# Designing a nanobody against the bacterial S23 ribosomal protein

An aspartate on a helix of the bacterial S23 ribosomal protein marks this site, and the starting nanobody's CDR2 loop curls around it. All structures here are predicted, and every verdict on binding is computed from them rather than measured.

Target: MANFKELLVWQKSIDFVTEIYRITGSFPKDEMYGLVSQIRRASVSIPSNIAEGNSRRSKLDYLQFLKIARGSCAEVETQLIISKNLNYLNEENYKKLNEHIIEISKMLNGLINSLQ

Starting nanobody: EVQLVESGGGVVQPGGSLRLSCAASGFTINDGDMYWYRQAAGIERELIASIMYLGSRIYVKSVKGRFTISRDNSENTMYLQMNSLRAEDTGLYYCAKPQDVESGEKYVFLRGRLYWGQGTLVTVSS

Backbone model:
């Protein structure tokens, strides 16, 4: 199996996490242990689970970790909507991040389907 | 329509430097993710550096600290600055761009779903 760092979905998810940290750095300070903590945890879970699944010897384990990563994409998508509705995230940044999380989810679906 | 043309390869001594270029047409270089791969004799192409749409630059361990990926939108060109070259850096160097796919279609996480250039040869020898 190729090294997980060569997976394009892992590459895109690292890029996404990095941007989440940058953008949430400007969220209100009282959200640091609230929404900021939540969205950062969910976003980090995406590349973390891709990497862990890819490192397993079992195709069944790989699938399970990929499905966890996909679930985290849905969680992040929800949290981006919340962030936009609370005016922590402007329309431009919301659209950019939302499009990227949807693309990552599509790539995970493609990878999951290729293994079943 | 999408085309990628690498240039800048050549013969260089160990410790030397080269700058590779990847001229793009059919798309705007800053609108997506771009990658550098290399292929040594008898080995599969390996991803070595990435420049991502949201700003990340990602390198494999063997080149981190020696190679720098960048792009220039005004020239629609991606670059790979290669410093402190070693014999094991010898190979064909390719730039690559992901093909666009819709929801429900397979995304390419392997070479087959990327647009590729023709490659530029880098030889590091004494």
């Amino acid at each position: 199996m190729a090294n997980f760092k060569e997976l394009l979905v892992w590459q895109k998810s690292i890029d996404f996490v990095t941007e989440i940290y940058r953008i949430t750095g400007s969220f209100p300070k009282d959200e640091m242990y609230g929404l900021v903590s939540q969205i950062r945890r969910a976003s980090v879970s995406i590349p973390s689970n891709i990497a862990e699944g890819n490192s397993r010897r079992s195709k069944l384990d790989y699938l399970q970790f990929l499905k966890i990563a996909r679930g985290s994409c849905a969680e992040v998508e929800t949290q981006l909507i919340i962030s936009k509705n609370l005016n922590y995230l402007n329309e431009e940044n919301y659209k950019k991040l939302n499009e990227h999380i949807i693309e990552i989810s599509k790539m995970l679906n493609g990878l999951i389907n290729s293994l079943q | 329509e999408v085309q990628l043309v690498e240039s800048g390869g050549g013969v260089v001594q160990p410790g030397g430097s080269l700058r590779l270029s990847c001229a793009a047409s059919g798309f705007t270089i800053n609108d997506g993710d771009m990658y550098w791969y290399r292929q040594a004799a008898g080995i599969e192409r390996e991803l070595i550096a990435s420049i991502m749409y949201l700003g990340s630059r990602i390198y494999v361990k063997s080149v981190k600290g020696r190679f720098t990926i960048s792009r220039d939108n005004s020239e629609n060109t991606m670059y790979l600055q290669m410093n402190s070259l070693r014999a094991e850096d010898t190979g064909l160097y390719y730039c690559a761009k992901p093909q666009d796919v819709e929801s429900g279609e397979k995304y390419v996480f392997l070479r087959g779903r990327l647009y590729w250039g023709q490659g530029t040869l880098v030889t590091v020898s004494s």

Numbering runs sequentially along each chain, not by an antibody scheme. The aspartate is target D15, which hydrogen-bonds to the backbone of binder L54, G55 and S56. Nearby, binder D33 forms a salt bridge with target K12. This design is the first running best.

1. Relative to the starting design, is the variant with S103P, G104D, F109R and L110V a tighter or a looser binder? Tighter, by prediction, and it becomes the running best. In CDR3, P103 now rests against target K106, while D104 only grazes target G110. R109 gives up the phenylalanine's packing on target L111 and S114, and V110 finds no lasting partner. Binder L54 and Y107 lose target F16 and E103, respectively. Proline may steady the loop, but no single mutation can be credited.

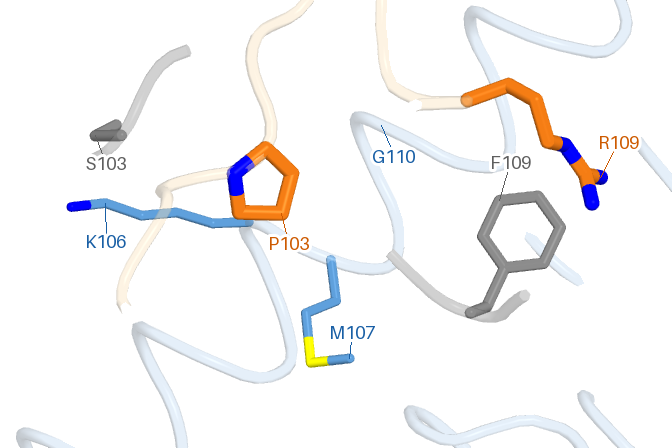
S103P and F109R near target K106, M107 and G110, overlaid on the new pose, with old side chains gray, new ones orange and target residues blue. Here and below, any dashes link polar atoms that lie close in one sampled model; the discussion ignores those that don't recur across predictions.

2. Do L54D and L114R leave affinity intact? No, predicted affinity drops sharply. In CDR2, L54 lies against target D15, E19, K96 and H100, whereas binder L114 only brushes target L8. The variant cannot be placed reliably on the target. An aspartate beside two acidic residues plausibly causes repulsion, though R114 may contribute.

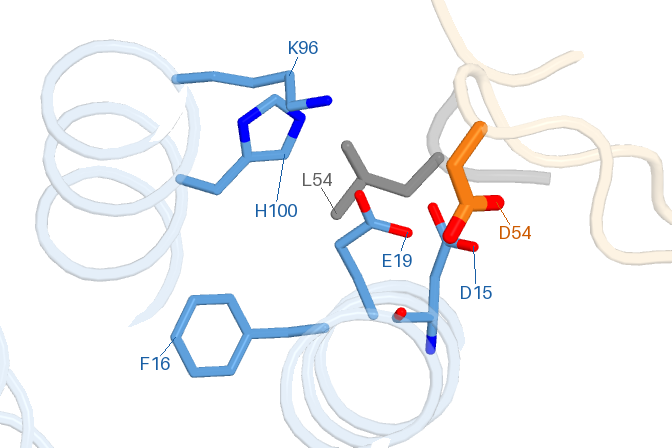
L54D laid onto the earlier pose, among target D15, E19, K96 and H100.

3. After N30S, M52N, S56G and E102S, how well does the nanobody bind? Far less well, the prediction suggests, and no convincing complex emerges. Binder N30 and E102 have no stable contacts, so suspicion falls on CDR2, where M52 covers target Q11, K12 and D15 and S56 hydrogen-bonds to D15. Asparagine offers less nonpolar surface, and glycine may loosen the turn.

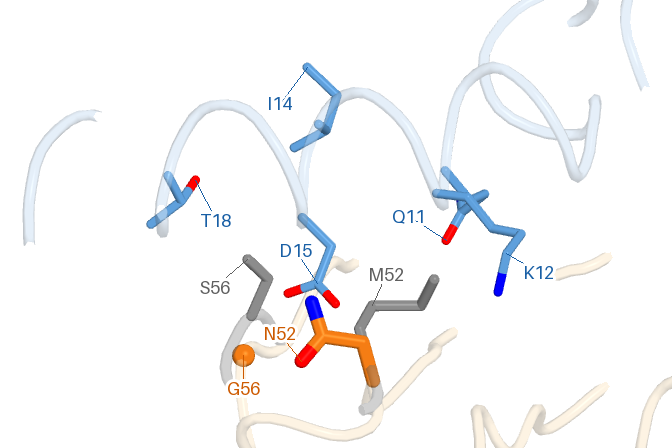
M52N and S56G on the earlier pose, beside target Q11, K12 and D15.

4. Does Y35V improve binding? No, it makes predicted binding much worse. The CDR1 tyrosine leans on target L8, and with valine the binder's placement becomes uncertain. The shorter side chain may fail to reach that leucine or to support the neighbouring loops.

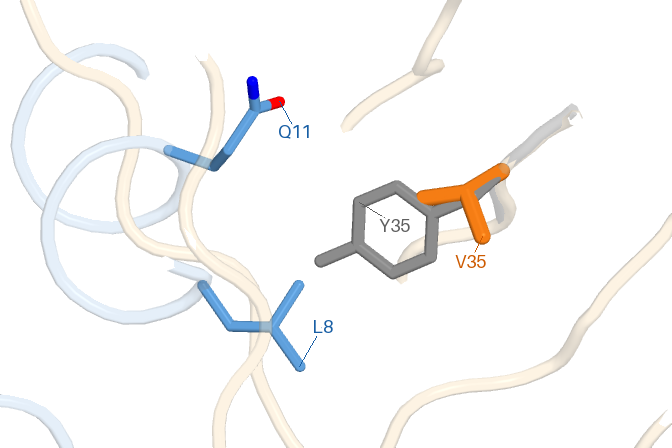
Y35V on the earlier pose, with target L8 and Q11.

5. After P103N, does the nanobody bind more or less avidly? Less avidly, as modelled. Asparagine loses the proline's contact with target K106, and although binder Y107 now meets that lysine, this apparently does not compensate. The proline's packing, its rigidity or both seem useful.

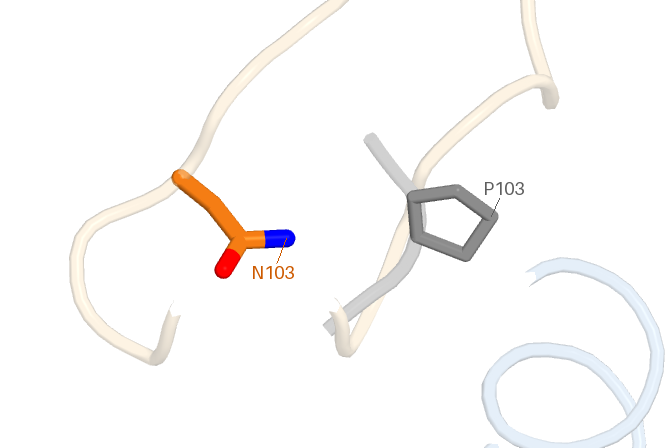
P103N, with the old binder laid onto the new pose and no target residue near enough to draw.

6. Would G55R and S56M hurt how the binder sticks? Yes, they are predicted to hurt. Both positions keep their backbone hydrogen bonds to target D15, and methionine also reaches target Q11 and I14. But the binder shifts: CDR3 gains contacts with target L7, M107 and L111, while binder Y35 and L47 leave target L8 and E6. Extra bulk in the turn may push the nanobody into a poorer fit.

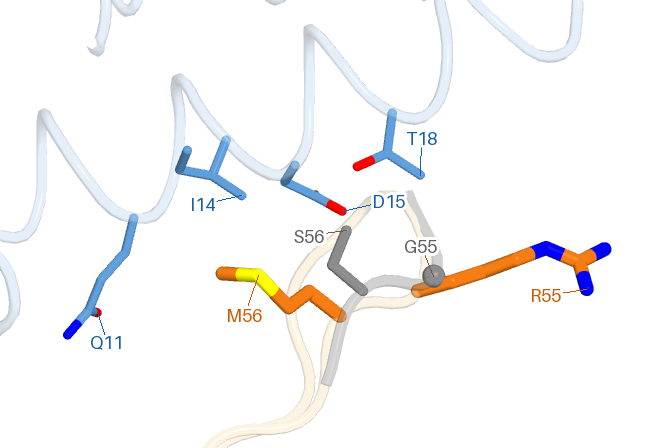
G55R and S56M beside target Q11, I14, D15 and T18.

7. Relative to the running best, is the variant with S50Y and L54K tighter or looser? Much looser, by prediction, with no dependable docking. Binder S50 hydrogen-bonds to target Q11, where tyrosine may be too large. Lysine at 54 could suit target E19 but also brings its charge near target K96. Either mutation could be responsible.

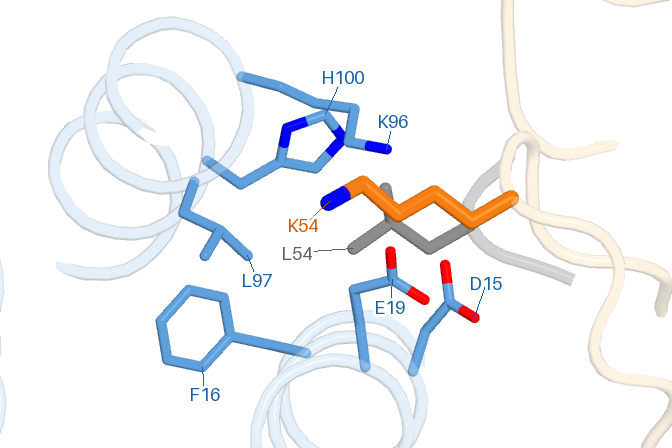
L54K on the earlier pose, among target D15, E19, K96 and H100.

8. Does affinity survive M52H and P103D? No, computed affinity falls steeply, and the complex is poorly defined. Histidine puts a rigid, polar ring where flexible methionine fits along target Q11, K12 and D15. Aspartate might pair with target K106, but it removes the proline that trial 5 supports.

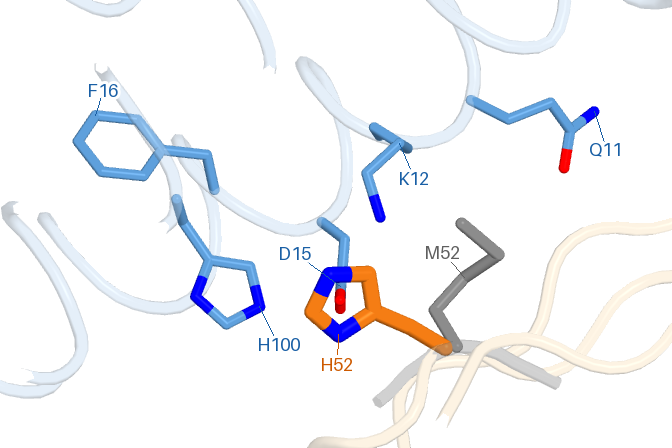
M52H on the earlier pose, near target Q11, K12 and D15.

9. After Y53S, how well does the nanobody bind? Better than before, the prediction says, so S53 joins the running best. The CDR2 tyrosine lies against target K96 and H100. Serine instead hydrogen-bonds to H100 and adds a backbone hydrogen bond to target D15. A smaller residue seems to let the loop close around the aspartate.

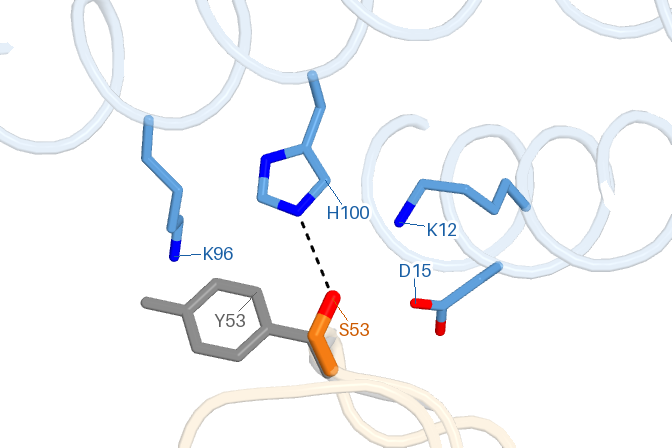
Y53S with target K12, D15, K96 and H100.

10. Does S50Y alone improve binding? No, modelled binding becomes far worse, without a trustworthy arrangement of the two proteins. Serine's hydrogen bond to target Q11 probably occupies a space too tight for an aromatic ring. This mutation could by itself account for trial 7.

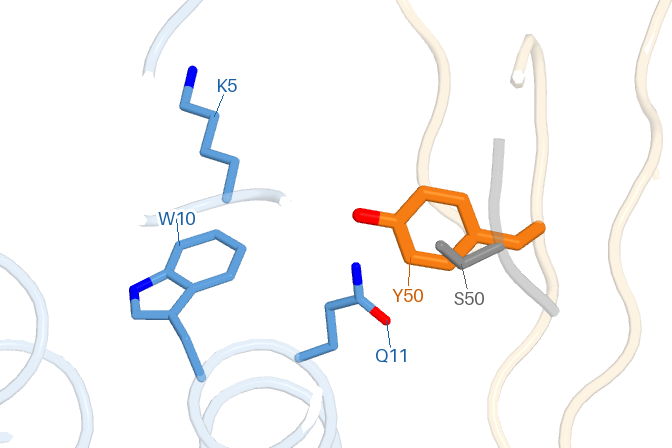
S50Y near target K5, W10 and Q11.

11. After L54Y, does the nanobody bind more or less avidly? Much less avidly, it seems from the prediction, which finds no clear placement. Leucine nestles between target D15 and E19 on one side and K96 and H100 on the other. Polar as they are, these residues offer carbon surfaces to pack against, and a long, flat tyrosine may not fit between them.

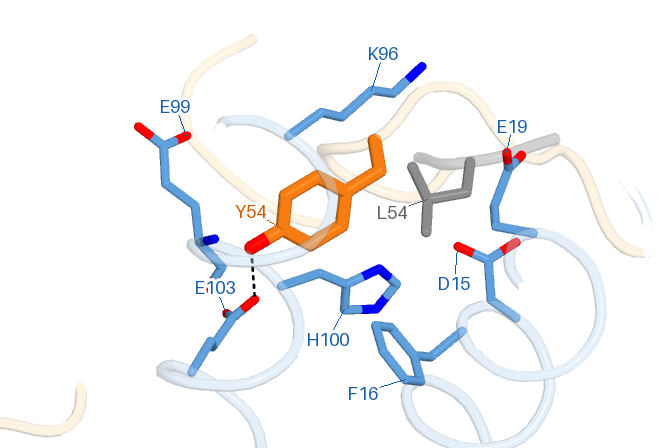
L54Y among target D15, F16, E19, K96 and H100.

12. Would S56A and P98L hurt how the binder sticks? No, they are expected to help, and both are carried forward. A56 loses serine's side-chain hydrogen bond to target D15 but keeps the backbone one. In CDR3, L98 reaches target L8, where proline made no lasting contact. Binder V110 also settles against L8 and pairs backbones with target E6, while binder Y35 loses its packing on L8 and S53 its bond to target H100. Better burial of L8 is a plausible cause, but neither mutation is tested alone.

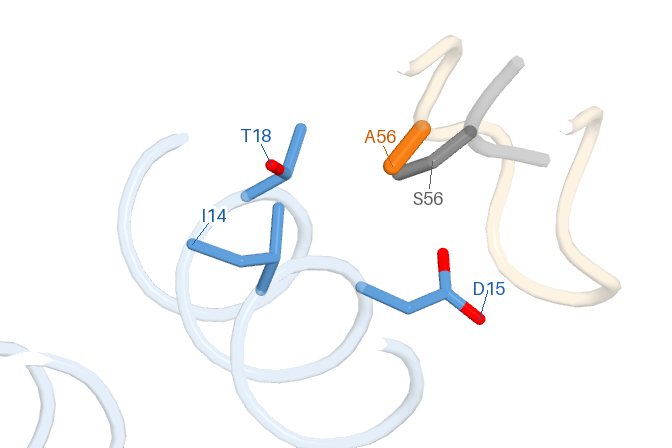
S56A beside target I14, D15 and T18.

13. Is the variant with Y35H, S50D, L54V and Y107A tighter or looser than the running best? Far looser, as computed, with no credible binding geometry. By now binder Y35 only skims the target and Y107 has no steady partner. The likelier causes are a charge at 50, facing target Q11, and a shorter side chain at 54, though the four effects cannot be separated.

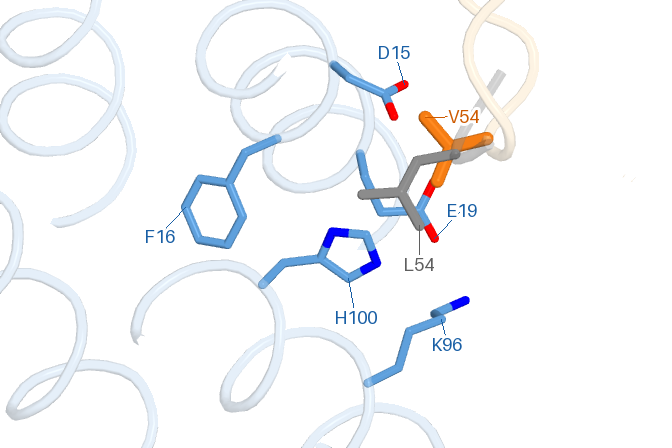
L54V on the earlier pose, facing target D15, E19, K96 and H100.

14. Do A56G and V108G leave affinity intact? No, predicted affinity plunges, and the binder's position is unresolved. A56 sits on target D15, while V108 in CDR3 pairs backbones with target L8 and presses on target L111. Two glycines remove packing surface and probably make both loops harder to order.

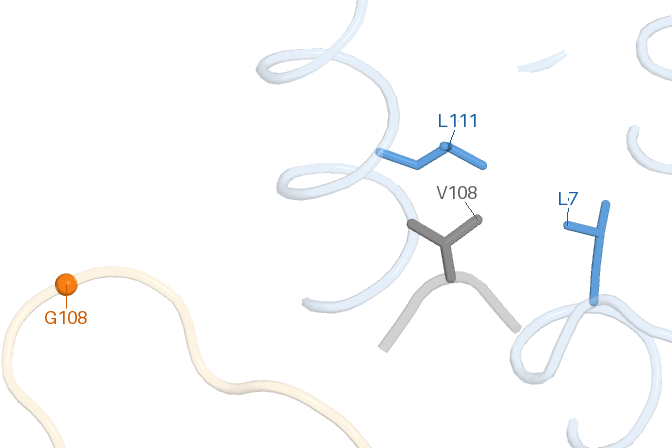
V108G on the earlier pose, near target L7 and L111.

15. After V108G alone, how well does the nanobody bind? Far less well, by prediction, again without a reliable complex. This mutation is damaging enough alone, so the effect of A56G stays unknown. Glycine could still make the backbone bond to target L8, which suggests that valine matters through its packing or its preference for an extended backbone.

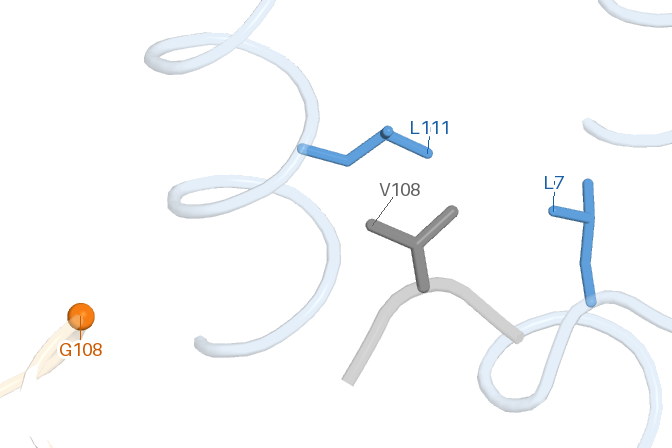
V108G overlaid on the earlier pose, with target L7 and L111.

16. Does L54H improve binding? No, computed binding is much worse, and no settled pose appears. Histidine is smaller than tyrosine, so size alone is an unlikely explanation. The gap between target E19, K96 and H100 seems to prefer leucine's aliphatic shape, an inference consistent with all the replacements tried there.

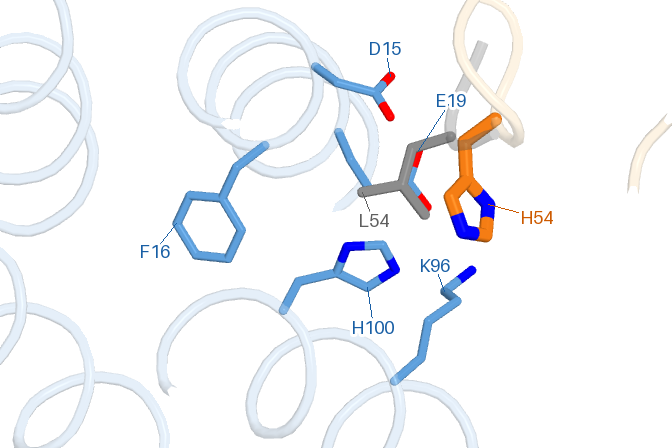
L54H on the earlier pose, among target D15, E19, K96 and H100.

17. After G112D, does the nanobody bind more or less avidly? More avidly, as modelled, and the mutation is kept. Neither residue at this CDR3 position holds the target, so direct contacts do not explain the gain. Elsewhere, framework Y37 gains packing and a hydrogen bond with target E6, and binder Y107 meets target L111, perhaps because the loop is reshaped.

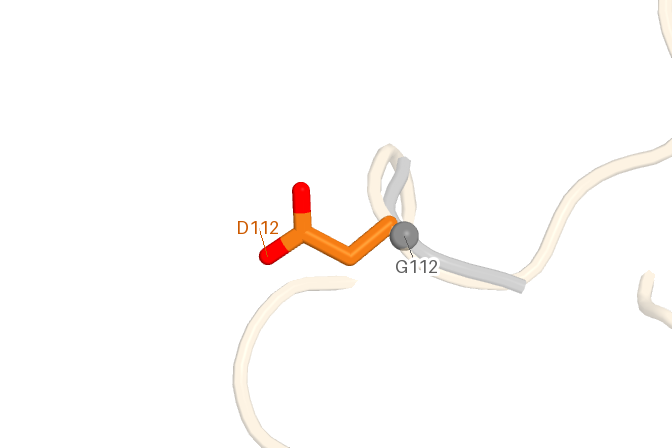
G112D, with no target residue close enough to draw.

The best design overall comes from trial 17 and is predicted to bind far better than the start, with a confidently modelled interface. It carries Y53S, S56A, P98L, S103P, G104D, F109R, L110V and G112D.

Final nanobody: EVQLVESGGGVVQPGGSLRLSCAASGFTINDGDMYWYRQAAGIERELIASIMSLGARIYVKSVKGRFTISRDNSENTMYLQMNSLRAEDTGLYYCAKLQDVEPDEKYVRVRDRLYWGQGTLVTVSS

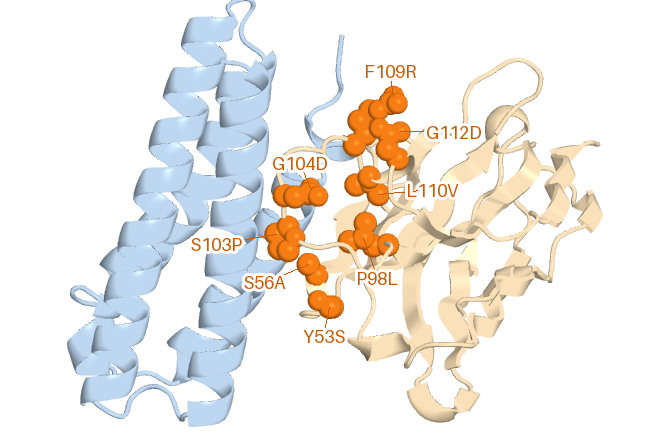
The final complex, with the target pale blue, the binder pale orange and side chains that differ from the start as orange spheres.

What does this target want? The predictions favor a compact CDR2 turn whose backbone, from 53 to 56, surrounds target D15. That means small residues at binder 53, 55 and 56, and leucine at 54. Beside the turn, they favor serine at 50 to hydrogen-bond with target Q11 and, on less direct evidence, methionine at 52.

A second patch centres on target E6 and L8. Here the favored design covers L8 with aliphatic L98 and V110, pairs backbones through V108 and V110, and meets E6 with a hydrogen bond from Y37 and a salt bridge from R111. It also retains binder Y35 and sets P103 against target K106.

The predictions argue against rings at binder 50 or 54, glycine at 108, valine at 35 and asparagine at 103. Charge at 54 and bulk across 55 and 56 also look unfavorable, though both appear only in combined mutations.